# Reshaping a nanobody against a galactitol-specific phosphotransferase IIB component

The surface this nanobody covers has three parts: a glycine-rich loop leading into a helix, a neighbouring loop that carries an arginine, and a largely hydrophobic patch. It belongs to the IIB component of a bacterial galactitol-specific phosphotransferase enzyme. All structures and binding outcomes here were computed, and none was measured.

Target sequence: MKTYKILVSCGSGIATSTVIANRVKKLCEDNEIDVSIKQVKIVEVEKLAPDYDLIVSSTRVPNTVKTPSIFAISYLTGVNQEATDKEVVSKLKHIVEK

Starting nanobody: QVQLVESGGGLVQAGGSLRLSCAASRSVSDIFLMGWYRQAPGKQRELVADIESSGSTEYADSVKGRFTIARDNAKNTAYLQMNSLKPEDTAVYYCNAILDDPPVEVLWGQGTQVTVSS

Folding the sequences together gives this model.
Amino acid sequence: MKTYKILVSCGSGIATSTVIANRVKKLCEDNEIDVSIKQVKIVEVEKLAPDYDLIVSSTRVPNTVKTPSIFAISYLTGVNQEATDKEVVSKLKHIVEK
Amino acid sequence: QVQLVESGGGLVQAGGSLRLSCAASRSVSDIFLMGWYRQAPGKQRELVADIESSGSTEYADSVKGRFTIARDNAKNTAYLQMNSLKPEDTAVYYCNAILDDPPVEVLWGQGTQVTVSS
Repeated sequence: MKTYKILVSCGSGIATSTVIANRVKKLCEDNEIDVSIKQVKIVEVEKLAPDYDLIVSSTRVPNTVKTPSIFAISYLTGVNQEATDKEVVSKLKHIVEK
Repeated sequence: QVQLVESGGGLVQAGGSLRLSCAASRSVSDIFLMGWYRQAPGKQRELVADIESSGSTEYADSVKGRFTIARDNAKNTAYLQMNSLKPEDTAVYYCNAILDDPPVEVLWGQGTQVTVSS
């Protein structure tokens, strides 16, 4: 059973990444997906991204980053959170495929 | 207590233009994201456009090329220029702001009606 490595990132403040990390952790537990989450600032993402399976971020990730990324502002606004949930699960399951 | 104040809505003919404004009720320095959402009767609220303090923007596919979001960071004000309006743009438009001070604050305006007549 694989443990997926997720970066949760934010701009200059750290409070938004905590909200997102908590939501992602609960979502993965509910879907029986083992995850390891690291919270970082967006400036650290480019260096760290190659070691991670998915990035979930409150700010937009640069196009130079190849690791799959999700703009998860819905977890802060409460608008359309289920679509973001589906995207997170889908991207993690896609990584598992075969 | 910070509130968002929207202005600029109203009734306009199809093909027309409106400019929405959204300002914080008092000075705050840490709004990292401002944007507009809209909600038509019987539909879910959806993102129209947002803009980060960096200037990075996003638009819903349905408004790309017609709407432009801008912000004045000194005034904590966001603007939505809506051109080539269509009847399907009819909705209540809500301003949104996210403050990244602990604790995270998510602010919503009370909404402004935009009605596009054919």

Residues are numbered sequentially along each chain, without an antibody numbering scheme. In the starting model, the binder's CDR3 lay against target G13, A15 and T16, and its CDR2 met target T59 and R60. Hydrophobic residues from CDR1, CDR3 and the framework covered target I73, L76, T77 and V79. Each variant carried one substitution in the binder and was compared with the incumbent, the best design up to that point.

## 1. D100L

D100 in CDR3 hydrogen-bonded to the backbone of target G13 and rested against G13 and T16. Predicted binding after D100L was greatly reduced, and the starting design remained the incumbent. The variant could not be placed reliably on the target. Leucine is close to aspartate in size but cannot accept hydrogen bonds, which this loop probably requires.

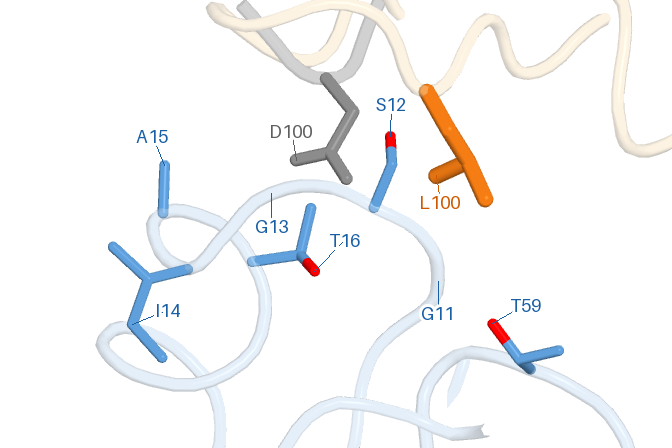
D100L beside target residues G11 to T16 and T59, with the old side chain in gray, the new one in orange and the target's residues in blue. These views use one predicted model apiece and draw its polar contacts as dashes; the text counts only contacts that most of the models share.

## 2. P102V

P102 in CDR3 only grazed target A15. Following P102V, the binder was predicted to bind about as strongly as before, so proline stayed. Valine made the same glancing contact, suggesting that the proline ring was not essential there.

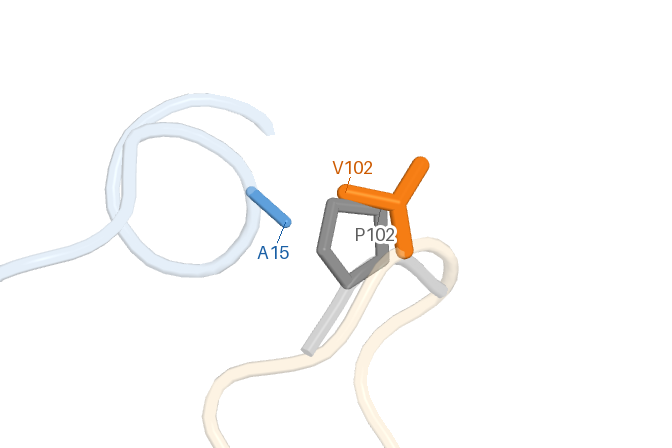
P102V with target A15.

## 3. V104N

V104 in CDR3 sat against target A15 and T16. The V104N variant was modelled as a weaker binder than the incumbent and was dropped. No dependable bound arrangement emerged. A polar amide is probably a poor partner for the methyl groups of alanine and threonine, since it would give up water for little return.

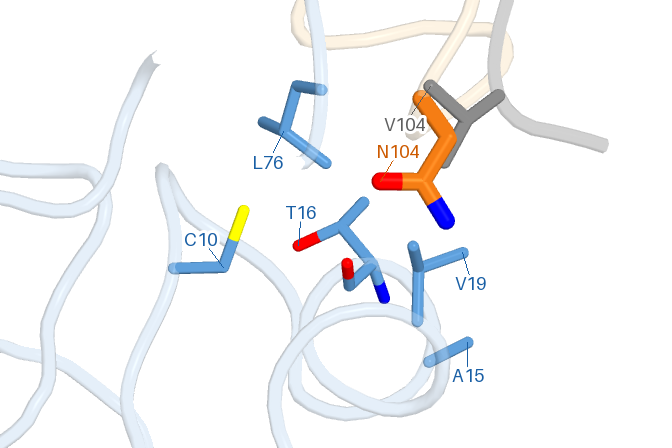
V104N with target C10, A15, T16, V19 and L76.

## 4. S56A

S56 in CDR2 brushed target R60. Relative to the incumbent, S56A made the predicted interaction neither stronger nor weaker, and it was not kept. Alanine had no consistent contact with the target, while binder P102 settled closer to target A15. The serine hydroxyl apparently contributed little.

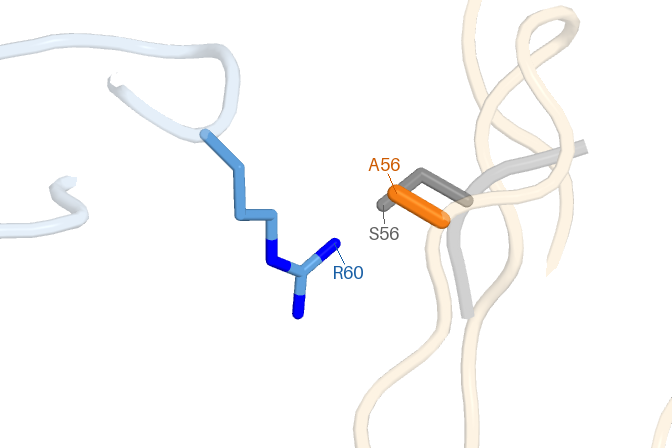
S56A with target R60.

## 5. L99R

L99 in CDR3 made no lasting contact with the target. In the predictions, L99R seemed to help, and this variant became the incumbent. Arginine did not engage the target either, so the contacts do not explain the gain. An indirect effect on the shape or charge of CDR3 is possible.

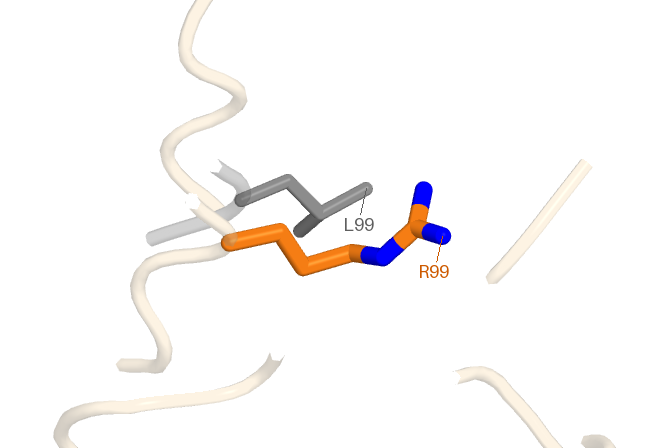
L99R, with no target residue close enough to be drawn.

## 6. D50E

D50 in CDR2 formed a salt bridge with target R60. Computed binding after D50E was reduced, and aspartate was retained. Glutamate kept the bridge and also reached target F71, but the added contact did not make a better design. Its extra methylene may have made the charge pair fit less comfortably.

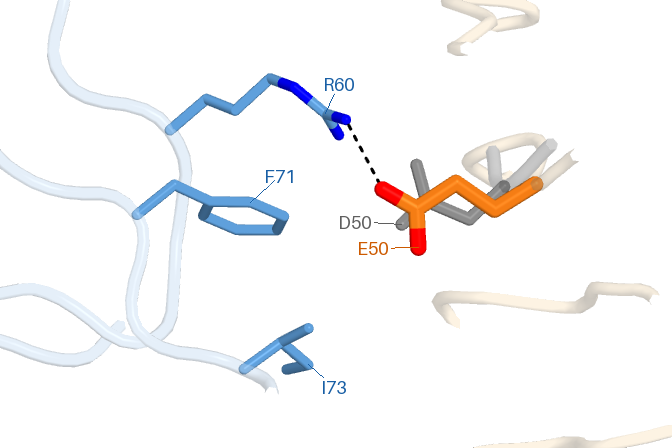
D50E with target R60, F71 and I73.

## 7. S56T

Binder S56 still lay at the fringe of target R60. Following S56T, the binder was expected to hold the target about as well as before, and the incumbent stood. Threonine likewise skimmed R60, and binder E58 came to rest against that arginine. With serine, alanine and threonine all comparable, position 56 looked tolerant of small side chains.

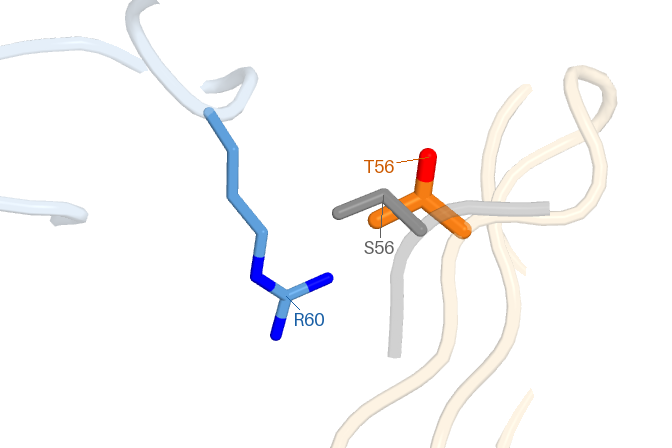
S56T with target R60.

## 8. D50G

Binder D50 remained paired with target R60. Set against the incumbent, the D50G variant was a far weaker binder in the predictions and was discarded. Its position on the target was too uncertain for contacts to be read. Glycine removes the carboxylate altogether, so the loss suggests that the salt bridge helped to locate the nanobody.

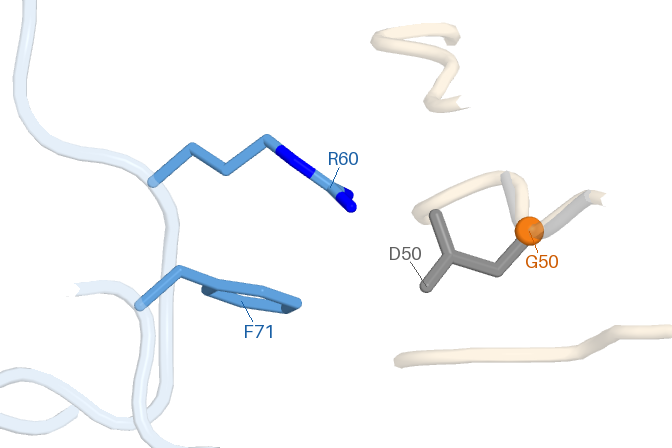
D50G, with the variant laid onto the earlier design's pose beside target R60 and F71.

## 9. F32Q

F32 in CDR1 lay against target T16 and I73. Relative to the incumbent, F32Q made the predicted interaction stronger, and it was carried forward with L99R.

Glutamine took different partners, hydrogen-bonding to the backbone of target S58 and leaning on T59. Binder D100 gained a hydrogen bond to the backbone of target T16, and binder V106 met target L76, although binder E52 lost its salt bridge with target R60. A flexible amide probably suited the polar edge of this site better than an aromatic ring, and may have let CDR3 sit more snugly.

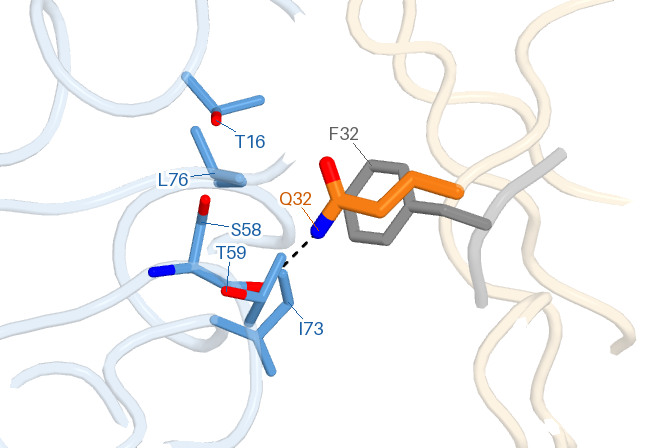
F32Q with target T16, S58, T59, I73 and L76.

## 10. I98Y

I98 in CDR3 nestled against target I73 and L76. The I98Y change seemed to hurt predicted binding badly, and isoleucine stayed.

Tyrosine kept those contacts and hydrogen-bonded to target T16 and S58. Elsewhere, binder E52 and E58 engaged target R60, and binder D100 reached target G11. However, D100 lost its backbone hydrogen bond and close packing with target T16, and binder Q32 left target T59. The large ring probably displaced its neighbours, costing more than the new bonds supplied.

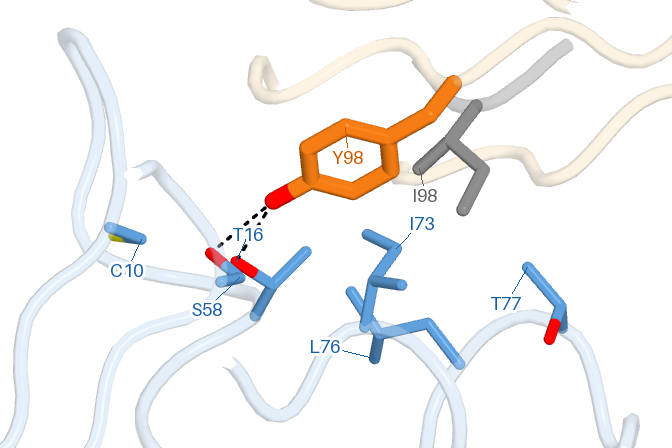
I98Y with target C10, T16, S58, I73, L76 and T77.

## 11. L33V

L33 in CDR1 rested on target I73. Modelled binding after L33V was reduced, so the substitution was set aside. Valine still touched I73 and binder E52 regained its salt bridge with target R60, but binder Q32 slipped off target T59. The shorter, beta-branched side chain may have filled the space less well and shifted CDR1.

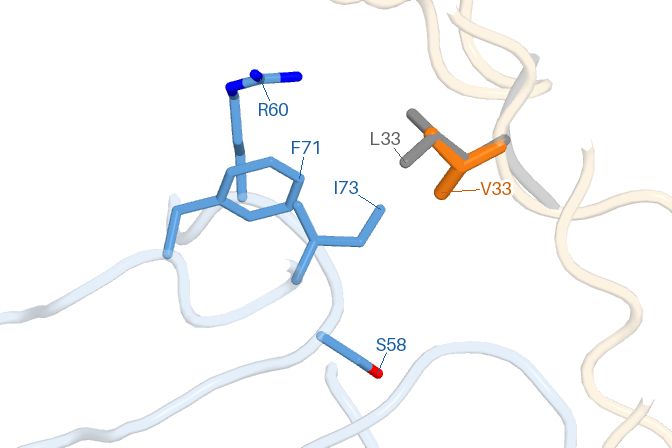
L33V with target S58, R60, F71 and I73.

## 12. V104A

Binder V104 covered target A15 and T16. Following V104A, the nanobody was predicted to bind about as strongly as before, and valine was kept. Alanine preserved both contacts, although binder I98 lost touch with target L76. Read alongside V104N, this suggests that nonpolar character mattered more than bulk at this position.

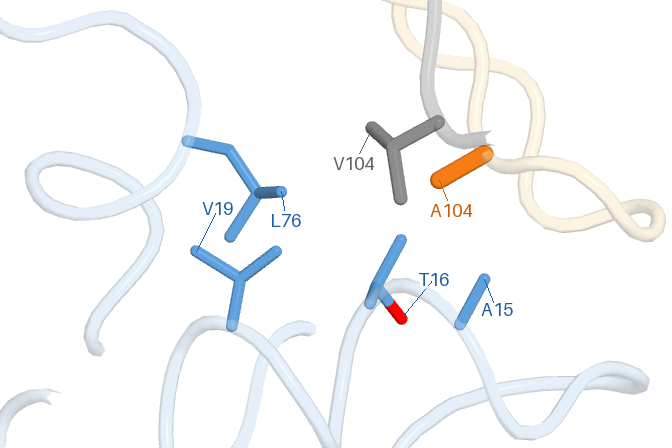
V104A with target A15, T16, V19 and L76.

## 13. D100K

Binder D100 now hydrogen-bonded to the backbone of target G13, A15 and T16, and to the T16 side chain. The D100K variant was computed to be a far weaker binder than the incumbent and was rejected. Lysine found no stable partner on the target, and binder Q32 lost target T59.

Backbone NH groups at the start of a helix often cradle a negative charge. Neither leucine nor lysine can supply one or accept hydrogen bonds in its place, which would account for both results.

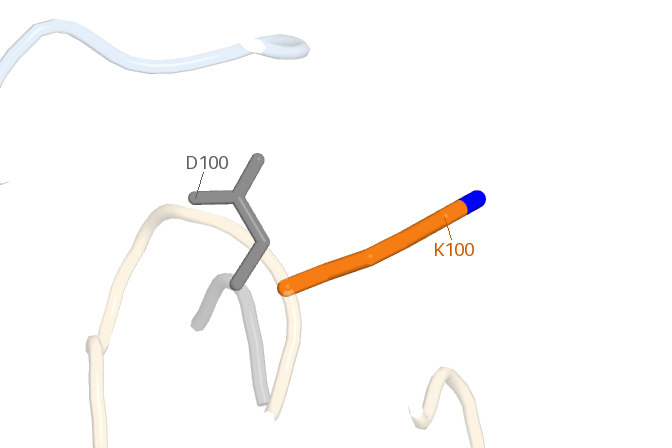
D100K, with the old binder laid onto the new pose and no target residue close enough to be drawn.

## 14. D50E

The salt bridge from binder D50 to target R60 was tested again, now with Q32 present. Relative to the incumbent, D50E made the predicted interaction much weaker, and aspartate stayed.

This time glutamate touched target F71 without forming the bridge. Binder Q32 lost its hold on target S58 and T59, and binder E52 no longer lay against R60. Taken together, the variants at position 50 suggest that it needed both a negative charge and the short reach of aspartate.

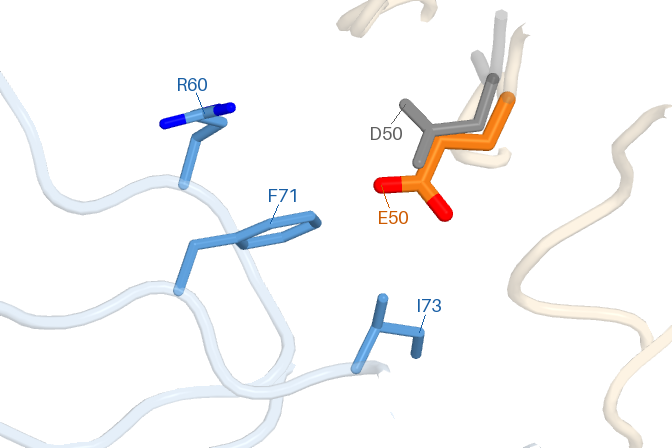
D50E with target R60, F71 and I73.

## 15. P102S

Binder P102 sat against target A15 in the incumbent. The P102S change seemed to do essentially nothing to predicted binding and was not adopted. Serine made only a faint contact with A15, so close packing there was apparently dispensable.

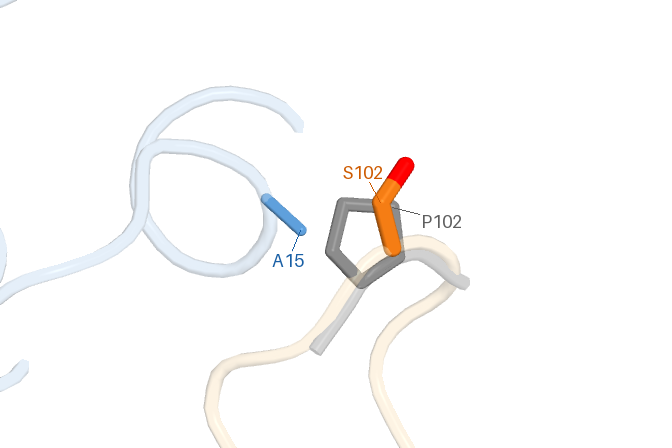
P102S with target A15.

## 16. D101I

D101 in CDR3 made marginal contact with target A15. Predicted binding after D101I was improved, and the substitution joined F32Q and L99R in the incumbent. Isoleucine was just as peripheral, so the contacts offer no explanation. Removing a charge beside binder D100, or stiffening the loop with a branched residue, may have contributed.

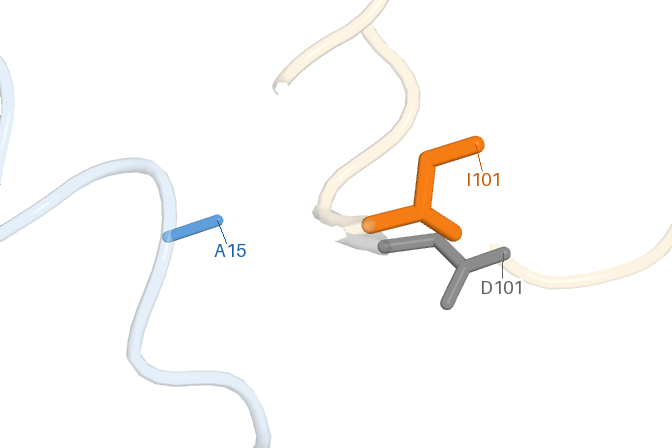
D101I with target A15.

## 17. P102G

Binder P102, now next to I101, lightly touched target A15. Following P102G, the binder was expected to bind more weakly, and proline was retained. The light contact with A15 was unchanged. Since valine and serine had been tolerated, glycine's extra backbone freedom may have loosened CDR3, though those earlier variants lacked I101.

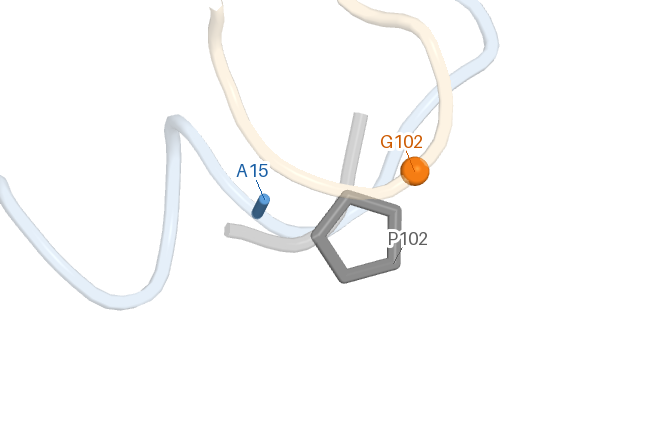
P102G with target A15.

## 18. E58G

E58 in CDR2 only skirted target R60. Set against the incumbent, the E58G variant was a stronger binder in the predictions and replaced it. Glycine remained at the edge of R60, and binder W108 lost contact with target T77. These contacts do not account for the gain, although it suggests that this glutamate was not a useful partner for the arginine.

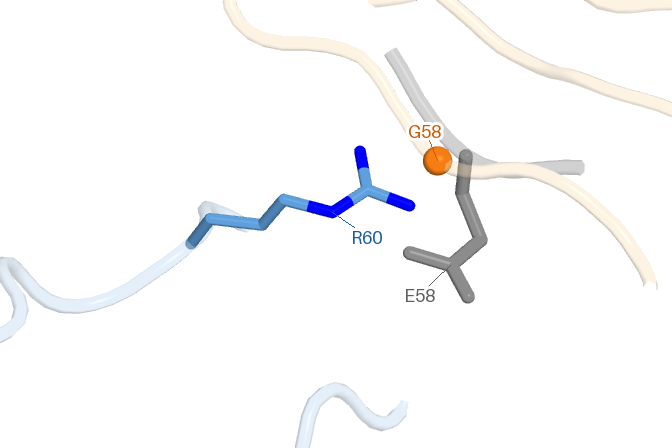
E58G with target R60.

## What this target wants from a binder

The best design combined F32Q, E58G, L99R and D101I. It was predicted to bind far better than the starting nanobody, and its interface was modelled with confidence.

Final nanobody: QVQLVESGGGLVQAGGSLRLSCAASRSVSDIQLMGWYRQAPGKQRELVADIESSGSTGYADSVKGRFTIARDNAKNTAYLQMNSLKPEDTAVYYCNAIRDIPPVEVLWGQGTQVTVSS

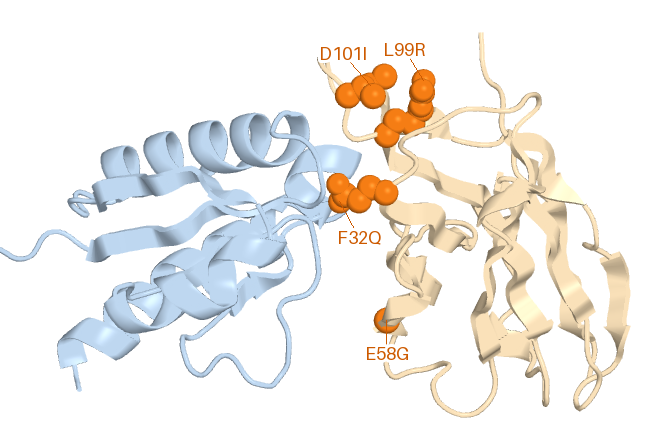
The final complex, with the target in pale blue, the binder in pale orange and the side chains that differ from the start as orange spheres.

The predictions favor an aspartate at binder position 100, bonding to the target's backbone around A15 and T16, and another at position 50, paired with target R60. In the final model binder E52 also formed a salt bridge with R60, though it was never varied. At position 32 they favor glutamine over phenylalanine, reaching the backbone of target S58.

On the hydrophobic patch, they favor aliphatic side chains of the original size: binder L33 against target F71 and I73, and binder I98 against target I73 and L76. Framework residues Y37 and W108 covered target V79 but were not tested. Position 104 appears to need a small nonpolar residue, valine or alanine, facing target A15 and T16.

At the margins, the predictions favor G58, R99 and I101 in the binder for reasons the contacts leave open, while positions 56 and 102 allow some variety. They argue against removing either key aspartate, lengthening D50, shortening L33, or placing a bulky aromatic at 98, a polar amide at 104 or glycine at 102. New contacts brought no predicted benefit when they came at the expense of the existing polar anchors.